Engineer: The target is a bacterial SnoaL-like domain-containing protein: MPINLPRPIAAYFAADRADGEAVARCFTEDAVVQDEGRTHGGRPAIAAWKADASARYAYTSEPVAMDESDGRTVVTCHLAGDFPGSPVDLRFFFRLQGDKIASLEIIP

The starting binder is a nanobody: QLQLVESGGGLVQAGGSMRLSCAASGTTSYYLIGWHRQAPGKQRELVAKIVGDSTTYDDSVKGRFTISRDNTKNTVYLQMNSLKVEDTAVYYCAAVKLIGSLRAYWGQGTQVTVSS

In silico complex, binder last:
Amino acid sequence: MPINLPRPIAAYFAADRADGEAVARCFTEDAVVQDEGRTHGGRPAIAAWKADASARYAYTSEPVAMDESDGRTVVTCHLAGDFPGSPVDLRFFFRLQGDKIASLEIIP
Amino acid sequence: QLQLVESGGGLVQAGGSMRLSCAASGTTSYYLIGWHRQAPGKQRELVAKIVGDSTTYDDSVKGRFTISRDNTKNTVYLQMNSLKVEDTAVYYCAAVKLIGSLRAYWGQGTQVTVSS
């Protein structure tokens, strides 16, 4: 069965296919993204973080599992494509606030 | 830019063992790290990978090769046991940044030659 994502998280994955501004609007104004031990705080930084990501490889990203841990929604995404070492699973740790994302940490 | 340097290759007799090292210029904790090999006239193929605590192996090396990581040294290893002539190749380590830009960094390779 396909997994059901909370609306803010479903919106994040939908926006991820569009552009960095669309991704940033999924977050609260003062939200943080933690990526590679770096913190990107606020929507302008999050948009820049996402815009720096370029599509060097053709790949798909599919949410395959969801769990709850310490007030965070943990989504496991299966990434498959032409990058070296494909396929791989990544864990997305979302903290939600209302209909927006307050924080995101991505861990392999 | 993450830099990777492979070492540990050389000549070894069939049935022997060898350990390859991939020294990184920074932390590898946020990367998919893989060992790939390219034999003469063949395409480069994934041999083993490590992501977090998860390891995966090509069927041709399963049970003989082990990938491991020492985060205090920013180094990933490939222990190769029961080597066969068919394992002769240039071995490359690759690090794939999975978050943000999805970029791959490659070492320059180390030659492994298995003689009968």
């Amino acid at each position: 069965m396909p997994i059901n994502l909370p609306r803010p998280i479903a919106a994040y994955f939908a926006a991820d296919r569009a552009d960095g501004e669309a991704v940033a609007r999924c977050f609260t104004e003062d939200a943080v993204v933690q990526d590679e031990g770096r913190t990107h705080g606020g929507r302008p930084a999050i948009a820049a973080w996402k815009a720096d990501a370029s599509a060097r490889y053709a790949y798909t990203s599919e949410p395959v599992a969801m769990d709850e841990s310490d007030g965070r929604t943990v989504v496991t995404c299966h990434l498959a494509g032409d990058f070296p070492g494909s396929p791989v699973d990544l864990r997305f740790f979302f903290r939600l606030q209302g209909d927006k994302i307050a924080s995101l940490e991505i861990i392999p | 830019q993450l830099q990777l340097v492979e070492s540990g290759g050389g000549l070894v007799q069939a049935g022997g063992s060898m350990r390859l090292s991939c020294a990184a210029s920074g932390t590898t904790s946020y990367y998919l790290i893989g060992w790939h090999r390219q034999a003469p006239g063949k395409q480069r193929e994934l041999v083993a990978k490590i992501v977090g605590d998860s390891t995966t192996y090509d069927d041709s090396v399963k049970g003989r090769f082990t990938i491991s990581r020492d985060n205090t040294k920013n180094t990933v290893y490939l222990q190769m046991n029961s080597l066969k002539v068919e394992d002769t190749a240039v071995y490359y380590c690759a690090a794939v940044k999975l978050i943000g830009s999805l970029r791959a960094y490659w070492g320059q390779g180390t030659q492994v030659t298995v003689s009968s």

Where do they meet?

Analyst: The binder's framework and CDR loops cover the target's Pro84 to Val88 stretch. CDR3 also reaches target Tyr57 and Tyr59, and an acidic patch at Asp35 and Glu36. Numbering is sequential along each chain, not an antibody scheme. All structures and binding effects here are computed, not measured.

Engineer: The first trial is Lys49Tyr+Ala104Leu. What happens?

Analyst: Binder Lys49, in CDR2, hydrogen-bonds to the target backbone at Gly85 and Pro87, while Ala104, in CDR3, rests on target Pro84. The pair gives a large predicted loss. No reliable pose emerges, but larger side chains may crowd this loop.

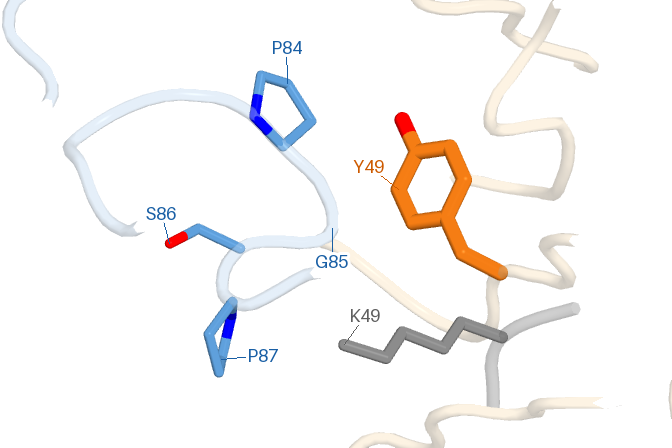
Lys49Tyr is shown by target Gly85 and Pro87, with the old side chain gray, the new one orange and target residues blue. The close-ups each come from a single predicted structure, whose polar contacts are dashed; the text goes by what most predictions agree on, which may be fewer bonds.

Engineer: And Lys49Tyr+Ile99His?

Analyst: The same lysine goes, along with CDR3's Ile99, which contacts target Asp35 and Ile106. Predicted binding is far weaker, and the placement uncertain. The shared Lys49Tyr is a suspect, though it is not isolated.

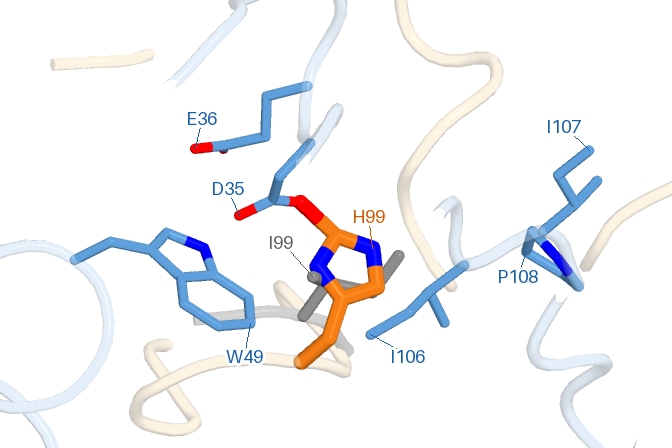
Ile99His appears with target Asp35, Trp49 and Ile106.

Engineer: What about Leu32Gln+Ser101Ile?

Analyst: Leu32, in CDR1, lies against target Gly85 and Val88; Ser101, in CDR3, grazes the target loop around Asp52. This is predicted to be deleterious. The geometry is unresolved, but polar glutamine may suit Val88 poorly.

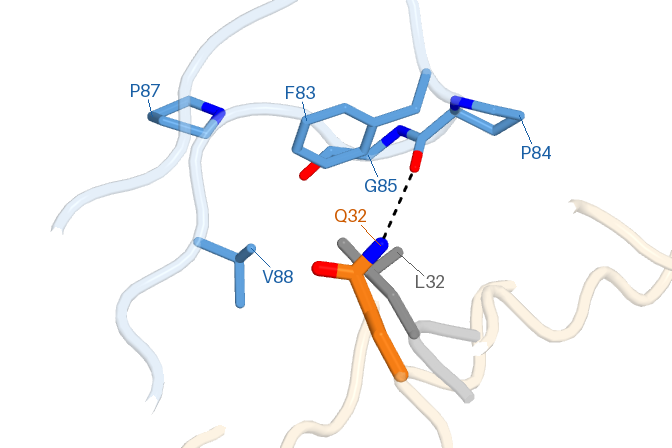
Leu32Gln is drawn beside target Gly85 and Val88.

Engineer: How does Leu32Ala+Lys49Leu fare?

Analyst: Both original residues touch target Gly85. The variant is a poorer predicted binder, with no dependable pose. Plausibly, alanine covers too little surface and leucine cannot replace lysine's hydrogen bonds.

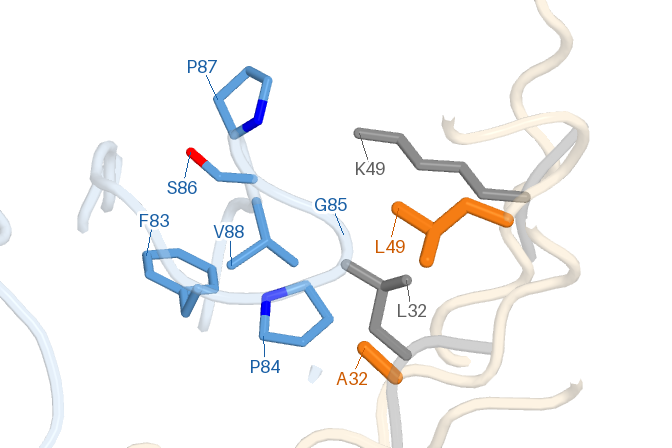
Leu32Ala+Lys49Leu appears with target Phe83 through Val88.

Engineer: And Ile99Val+Leu102Phe?

Analyst: Ile99 meets target Asp35 and Ile106, and Leu102, also in CDR3, meets target Tyr57 and Tyr59. The pair is predicted to be neutral. Val99 adds target Trp49 and Phe102 adds target Leu79, while binder Leu98 loses target Val88, so the changes may cancel.

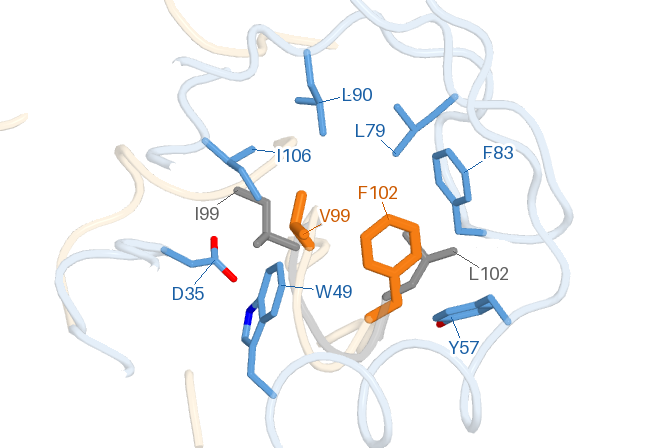
Ile99Val+Leu102Phe is shown among target Trp49, Tyr57, Leu79 and Ile106.

Engineer: What does Lys97Ser do?

Analyst: Lys97, in CDR3, forms a salt bridge with target Glu36. Predicted binding is essentially unchanged. Ser97 hydrogen-bonds to Glu36 and binder Tyr31 now leans on it, apparently compensating.

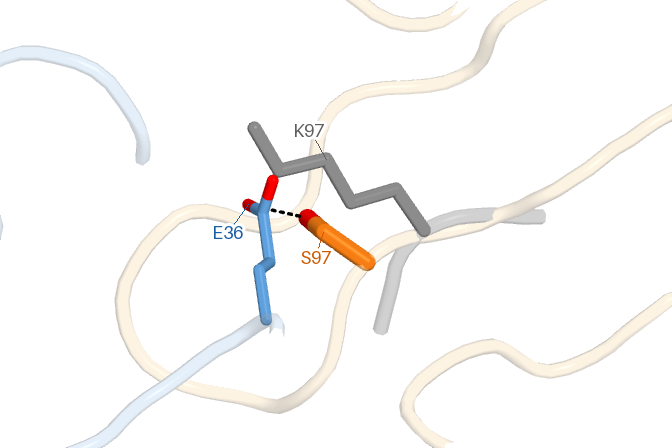
Lys97Ser is shown beside target Glu36.

Engineer: And Leu32Ala+Val96Ser?

Analyst: Leu32 covers target Gly85 and Val88, and CDR3's Val96 sits on target Pro84. The predicted loss is large. There is no trustworthy pose, but stripping nonpolar surface from around that loop is a likely cause.

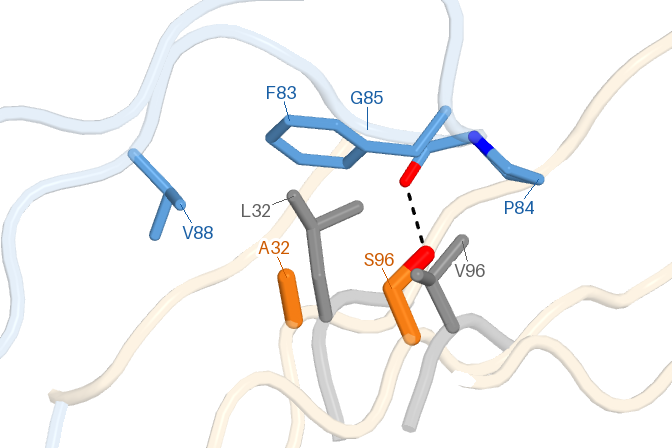
Leu32Ala+Val96Ser appears with target Pro84, Gly85 and Val88.

Engineer: How about Lys97Asn+Arg103Tyr?

Analyst: Lys97 pairs with target Glu36, while CDR3's Arg103 lies against the like-charged target Arg56. Predicted binding is weaker. The pose is too uncertain for contacts to explain why.

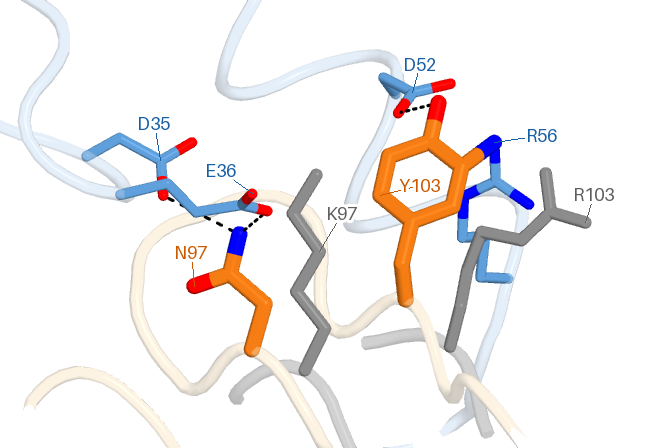
Lys97Asn+Arg103Tyr is drawn with target Glu36, Asp52 and Arg56.

Engineer: And Lys97Ala+Ala104Met?

Analyst: These positions contact target Glu36 and Pro84, respectively. The pair is predicted to be damaging, again without a clear pose. Alanine's side chain cannot hydrogen-bond, and methionine may crowd Pro84. The starting design remains the incumbent.

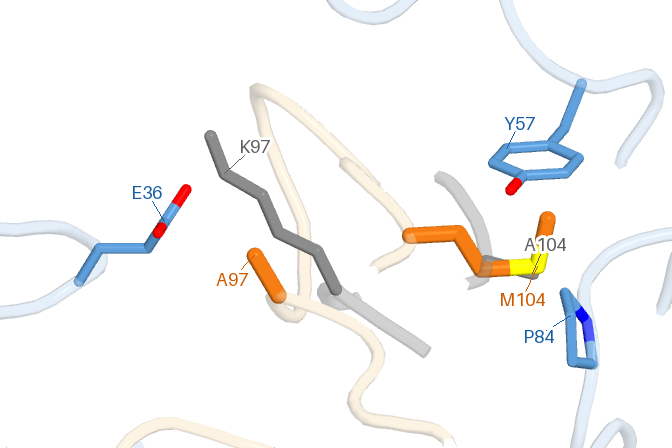
Lys97Ala+Ala104Met appears with target Glu36, Tyr57 and Pro84.

Engineer: What comes of Lys97Ser+Ile99Gly?

Analyst: It replaces the salt bridge to target Glu36 and the side chain against target Asp35 and Ile106. The result is a predicted gain and becomes the incumbent. Gly99 only brushes the target, but binder Ser97 and Ser101 hydrogen-bond to Glu36, binder Gly100's backbone bonds to Asp35, and binder Arg103 forms a salt bridge with target Asp52. Since Lys97Ser alone is neutral, glycine probably makes the difference, perhaps by letting CDR3 resettle as valine cannot.

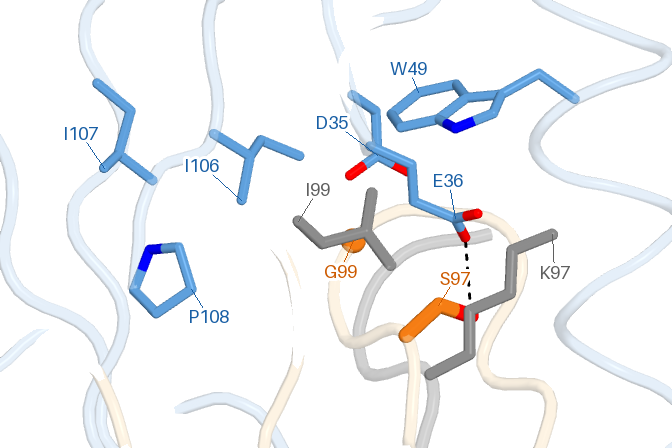
Lys97Ser+Ile99Gly is shown with target Asp35, Glu36 and Ile106.

Engineer: From there, Tyr30Glu+Ser97Asp?

Analyst: Tyr30, in CDR1, contacts target Glu36 and Gly37, and Ser97 bonds to Glu36. This is a poorer predicted binder. Both new carboxylates sit near Glu36 and probably repel it, and binder Ser101 loses its bond there.

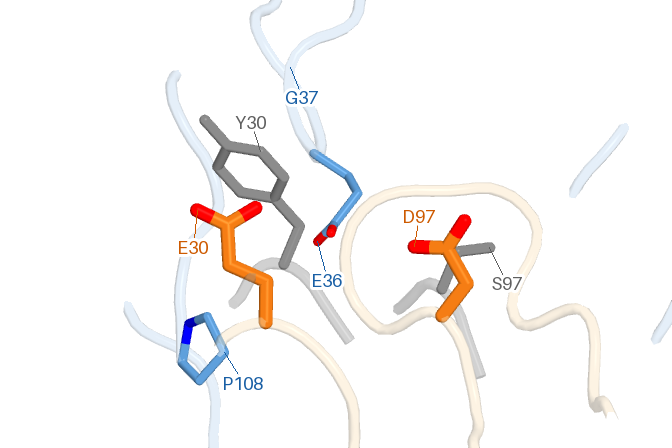
Tyr30Glu+Ser97Asp appears beside target Glu36 and Gly37.

Engineer: And Lys49His+Leu102Lys?

Analyst: Lys49 bonds to target Gly85 and Pro87; Leu102 now lies against target Tyr59 and Phe83. The pair is predicted to be deleterious. His49 keeps only the Gly85 bond. Lys102 bonds to Tyr59 but leaves Phe83 and approaches the like-charged target Lys50. Either mutation could be responsible.

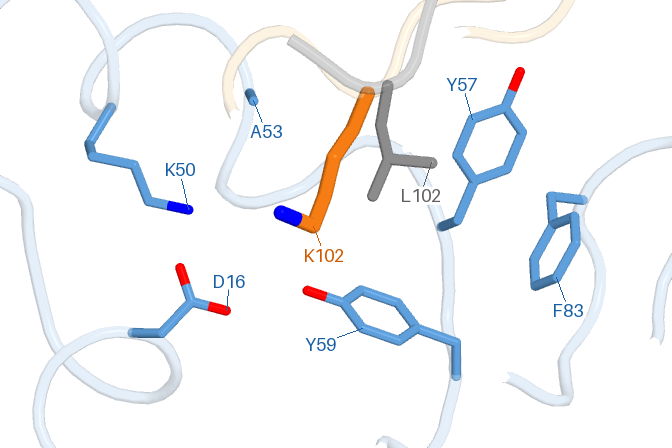
Leu102Lys is drawn among target Lys50, Tyr59 and Phe83.

Engineer: What about Tyr31Ser?

Analyst: This CDR1 tyrosine rests on target Glu36. Predicted binding is stronger, and the mutation is kept. Ser31 hydrogen-bonds to Glu36, while binder Ser101 stops doing so. Binder Arg103 gains a bond to target Ser54, and binder Ala104 reaches target Tyr57. A small hydroxyl side chain seems to suit the carboxylate better than a ring.

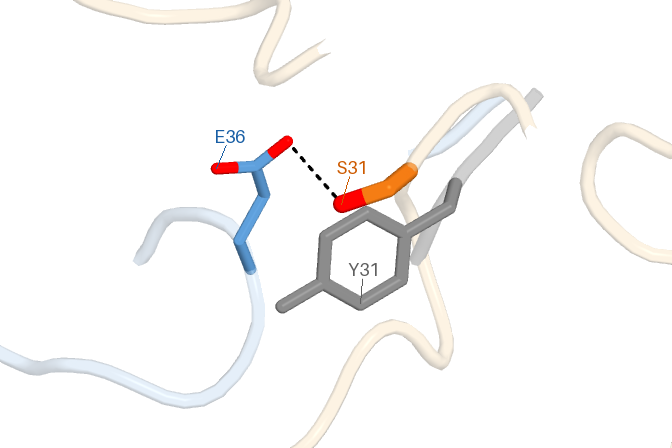
Tyr31Ser is shown next to target Glu36.

Engineer: And Ser29Gly+Arg103Tyr?

Analyst: Ser29, in CDR1, has no consistent contact, and Arg103 bonds to target Ser54. The pair is predicted to be beneficial and is carried forward. Tyr103 lies against target Asp52 and hydrogen-bonds to it. Gly29 makes only glancing contact, but the backbones of binder Thr27 and Ser31 gain bonds to target Arg38 and Glu36, respectively. Either loop could supply the gain. Arg103Tyr also appears in an earlier losing pair, so context may matter.

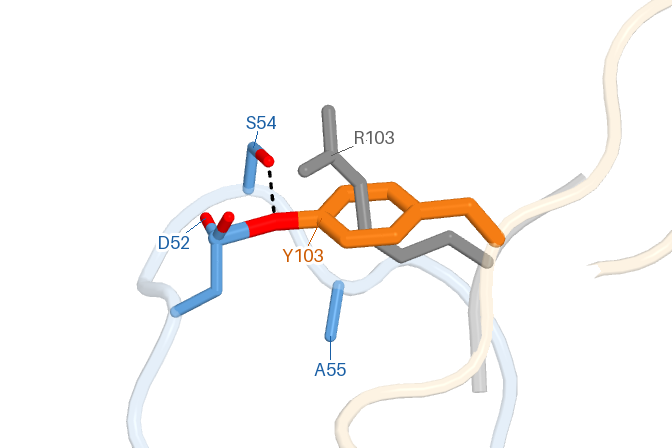
Arg103Tyr appears with target Asp52, Ser54 and Ala55.

Engineer: How does Val96Leu do?

Analyst: Val96 touches target Pro84. Leucine is predicted to be tolerated, with no advantage, so valine stays. Leu96 adds target Phe83 as binder Leu98 loses it, which looks like an even trade.

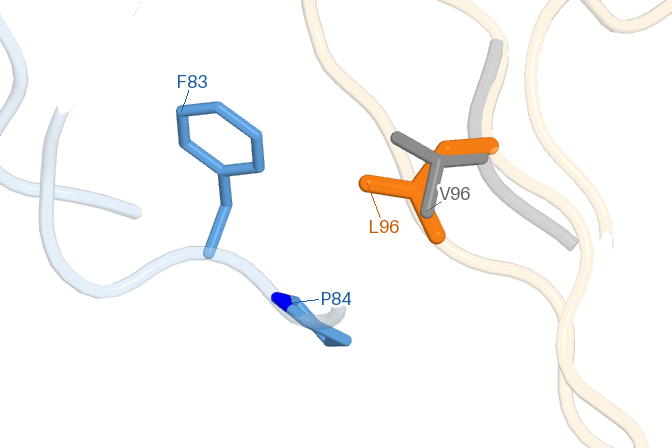
Val96Leu is drawn with target Phe83 and Pro84.

Engineer: And Val51Ile+Thr55Leu?

Analyst: In CDR2, Val51 contacts target Val88 and Pro108, while Thr55 has no stable partner. This is a better predicted binder and the new incumbent. Ile51 keeps the same partners, and Leu55 stays unengaged. Binder Leu32 gains target Phe83, and binder Leu98 loses target Val88. Isoleucine may fill the space better, but the contacts do not settle it.

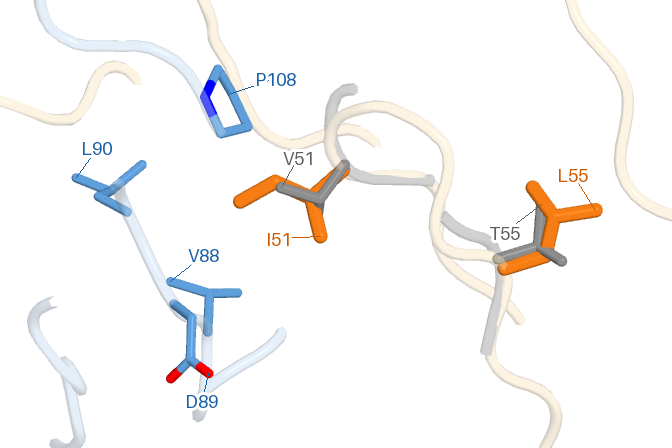
Val51Ile+Thr55Leu is shown with target Val88, Leu90 and Pro108.

Engineer: What about Tyr30Leu+Gly100Ser?

Analyst: Tyr30 now only grazes target Glu36, and Gly100 skims target Asp35, Trp49, Lys50 and Tyr59. Predicted binding is far weaker. Leu30 holds no contact. Ser100 meets Trp49 and makes a backbone bond to Lys50, while binder Ser101 loses its own bond there. CDR3 may need glycine's flexibility, though the contacts hardly explain so large a loss.

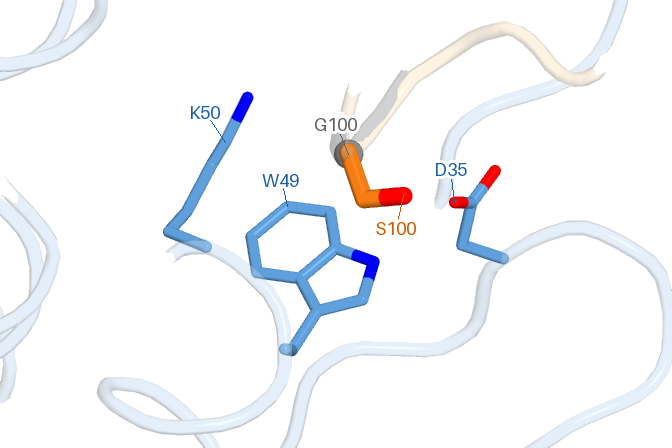
Gly100Ser appears with target Asp35, Trp49 and Lys50.

Engineer: And Ser31Tyr?

Analyst: Ser31 bonds to target Glu36 through both side chain and backbone. The reversal is a predicted loss. Tyr31 bonds to the target backbone at Glu36 and Ile106 and touches target Pro108, but this wider contact apparently cannot replace serine's bonds.

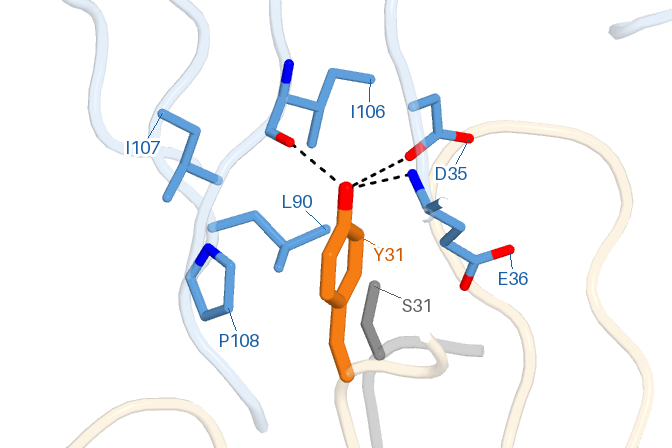
Ser31Tyr is drawn with target Glu36, Ile106 and Pro108.

Engineer: How does Gly29Asn+Ile51Tyr fare?

Analyst: Gly29 lightly touches target Glu36 and Arg38, and Ile51 sits on target Val88 and Pro108. The pair is predicted to be severely damaging. Asn29 finds no lasting partner, Tyr51 adds target Leu90, and binder Ser31 loses its hold on Glu36. Added bulk at either position may displace CDR1.

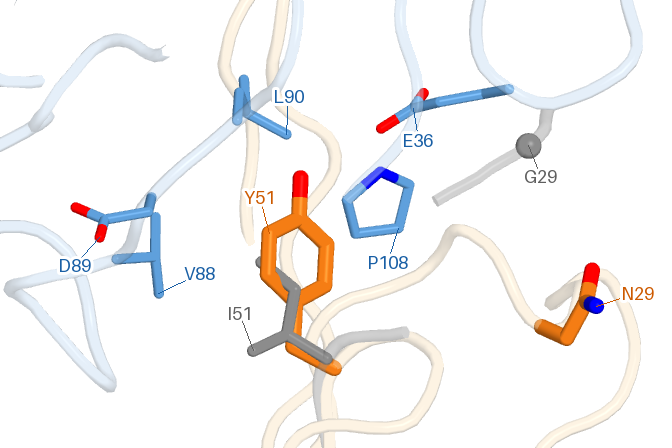
Gly29Asn+Ile51Tyr appears with target Glu36, Val88, Leu90 and Pro108.

Engineer: Which design is best overall?

Analyst: The incumbent, with Ser29Gly+Tyr31Ser+Val51Ile+Thr55Leu+Lys97Ser+Ile99Gly+Arg103Tyr, is a far better predicted binder than the start: QLQLVESGGGLVQAGGSMRLSCAASGTTGYSLIGWHRQAPGKQRELVAKIIGDSLTYDDSVKGRFTISRDNTKNTVYLQMNSLKVEDTAVYYCAAVSLGGSLYAYWGQGTQVTVSS

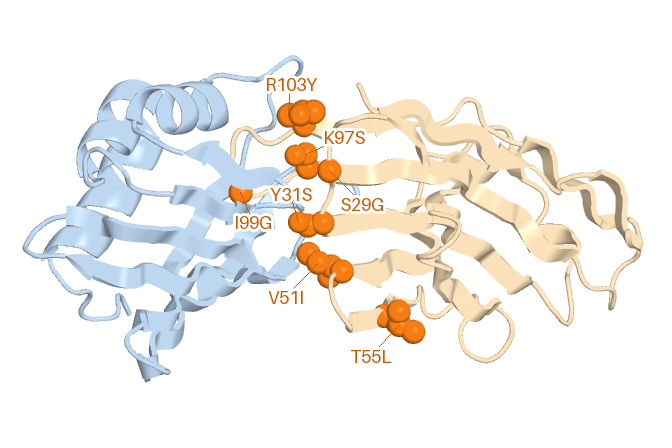
The whole complex shows the target in pale blue, the binder in pale orange and side chains that differ from the start as orange spheres.

Engineer: What does this target want from a binder?

Analyst: The predictions favor nonpolar cover for the target's Phe83 to Leu90 stretch, from binder Leu32, Ile51, Val96, Leu98 and Ala104, supported by framework His36, Leu46 and Trp106. Binder Lys49 supplies hydrogen bonds to that stretch's backbone. Target Glu36 is best met by small donors, binder Ser31 and Ser97, and target Tyr57 and Tyr59 by a hydrophobic residue at binder position 102. Glycines at binder positions 99 and 100 appear to let CDR3 bond around target Lys50 and Asp52.

They disfavor acids near target Glu36 and, in the binder, tyrosine at 31, replacing Lys49, small or polar residues at 32, and bulk at 104. Apart from position 31, those warnings rest on paired mutations, so individual blame remains an inference.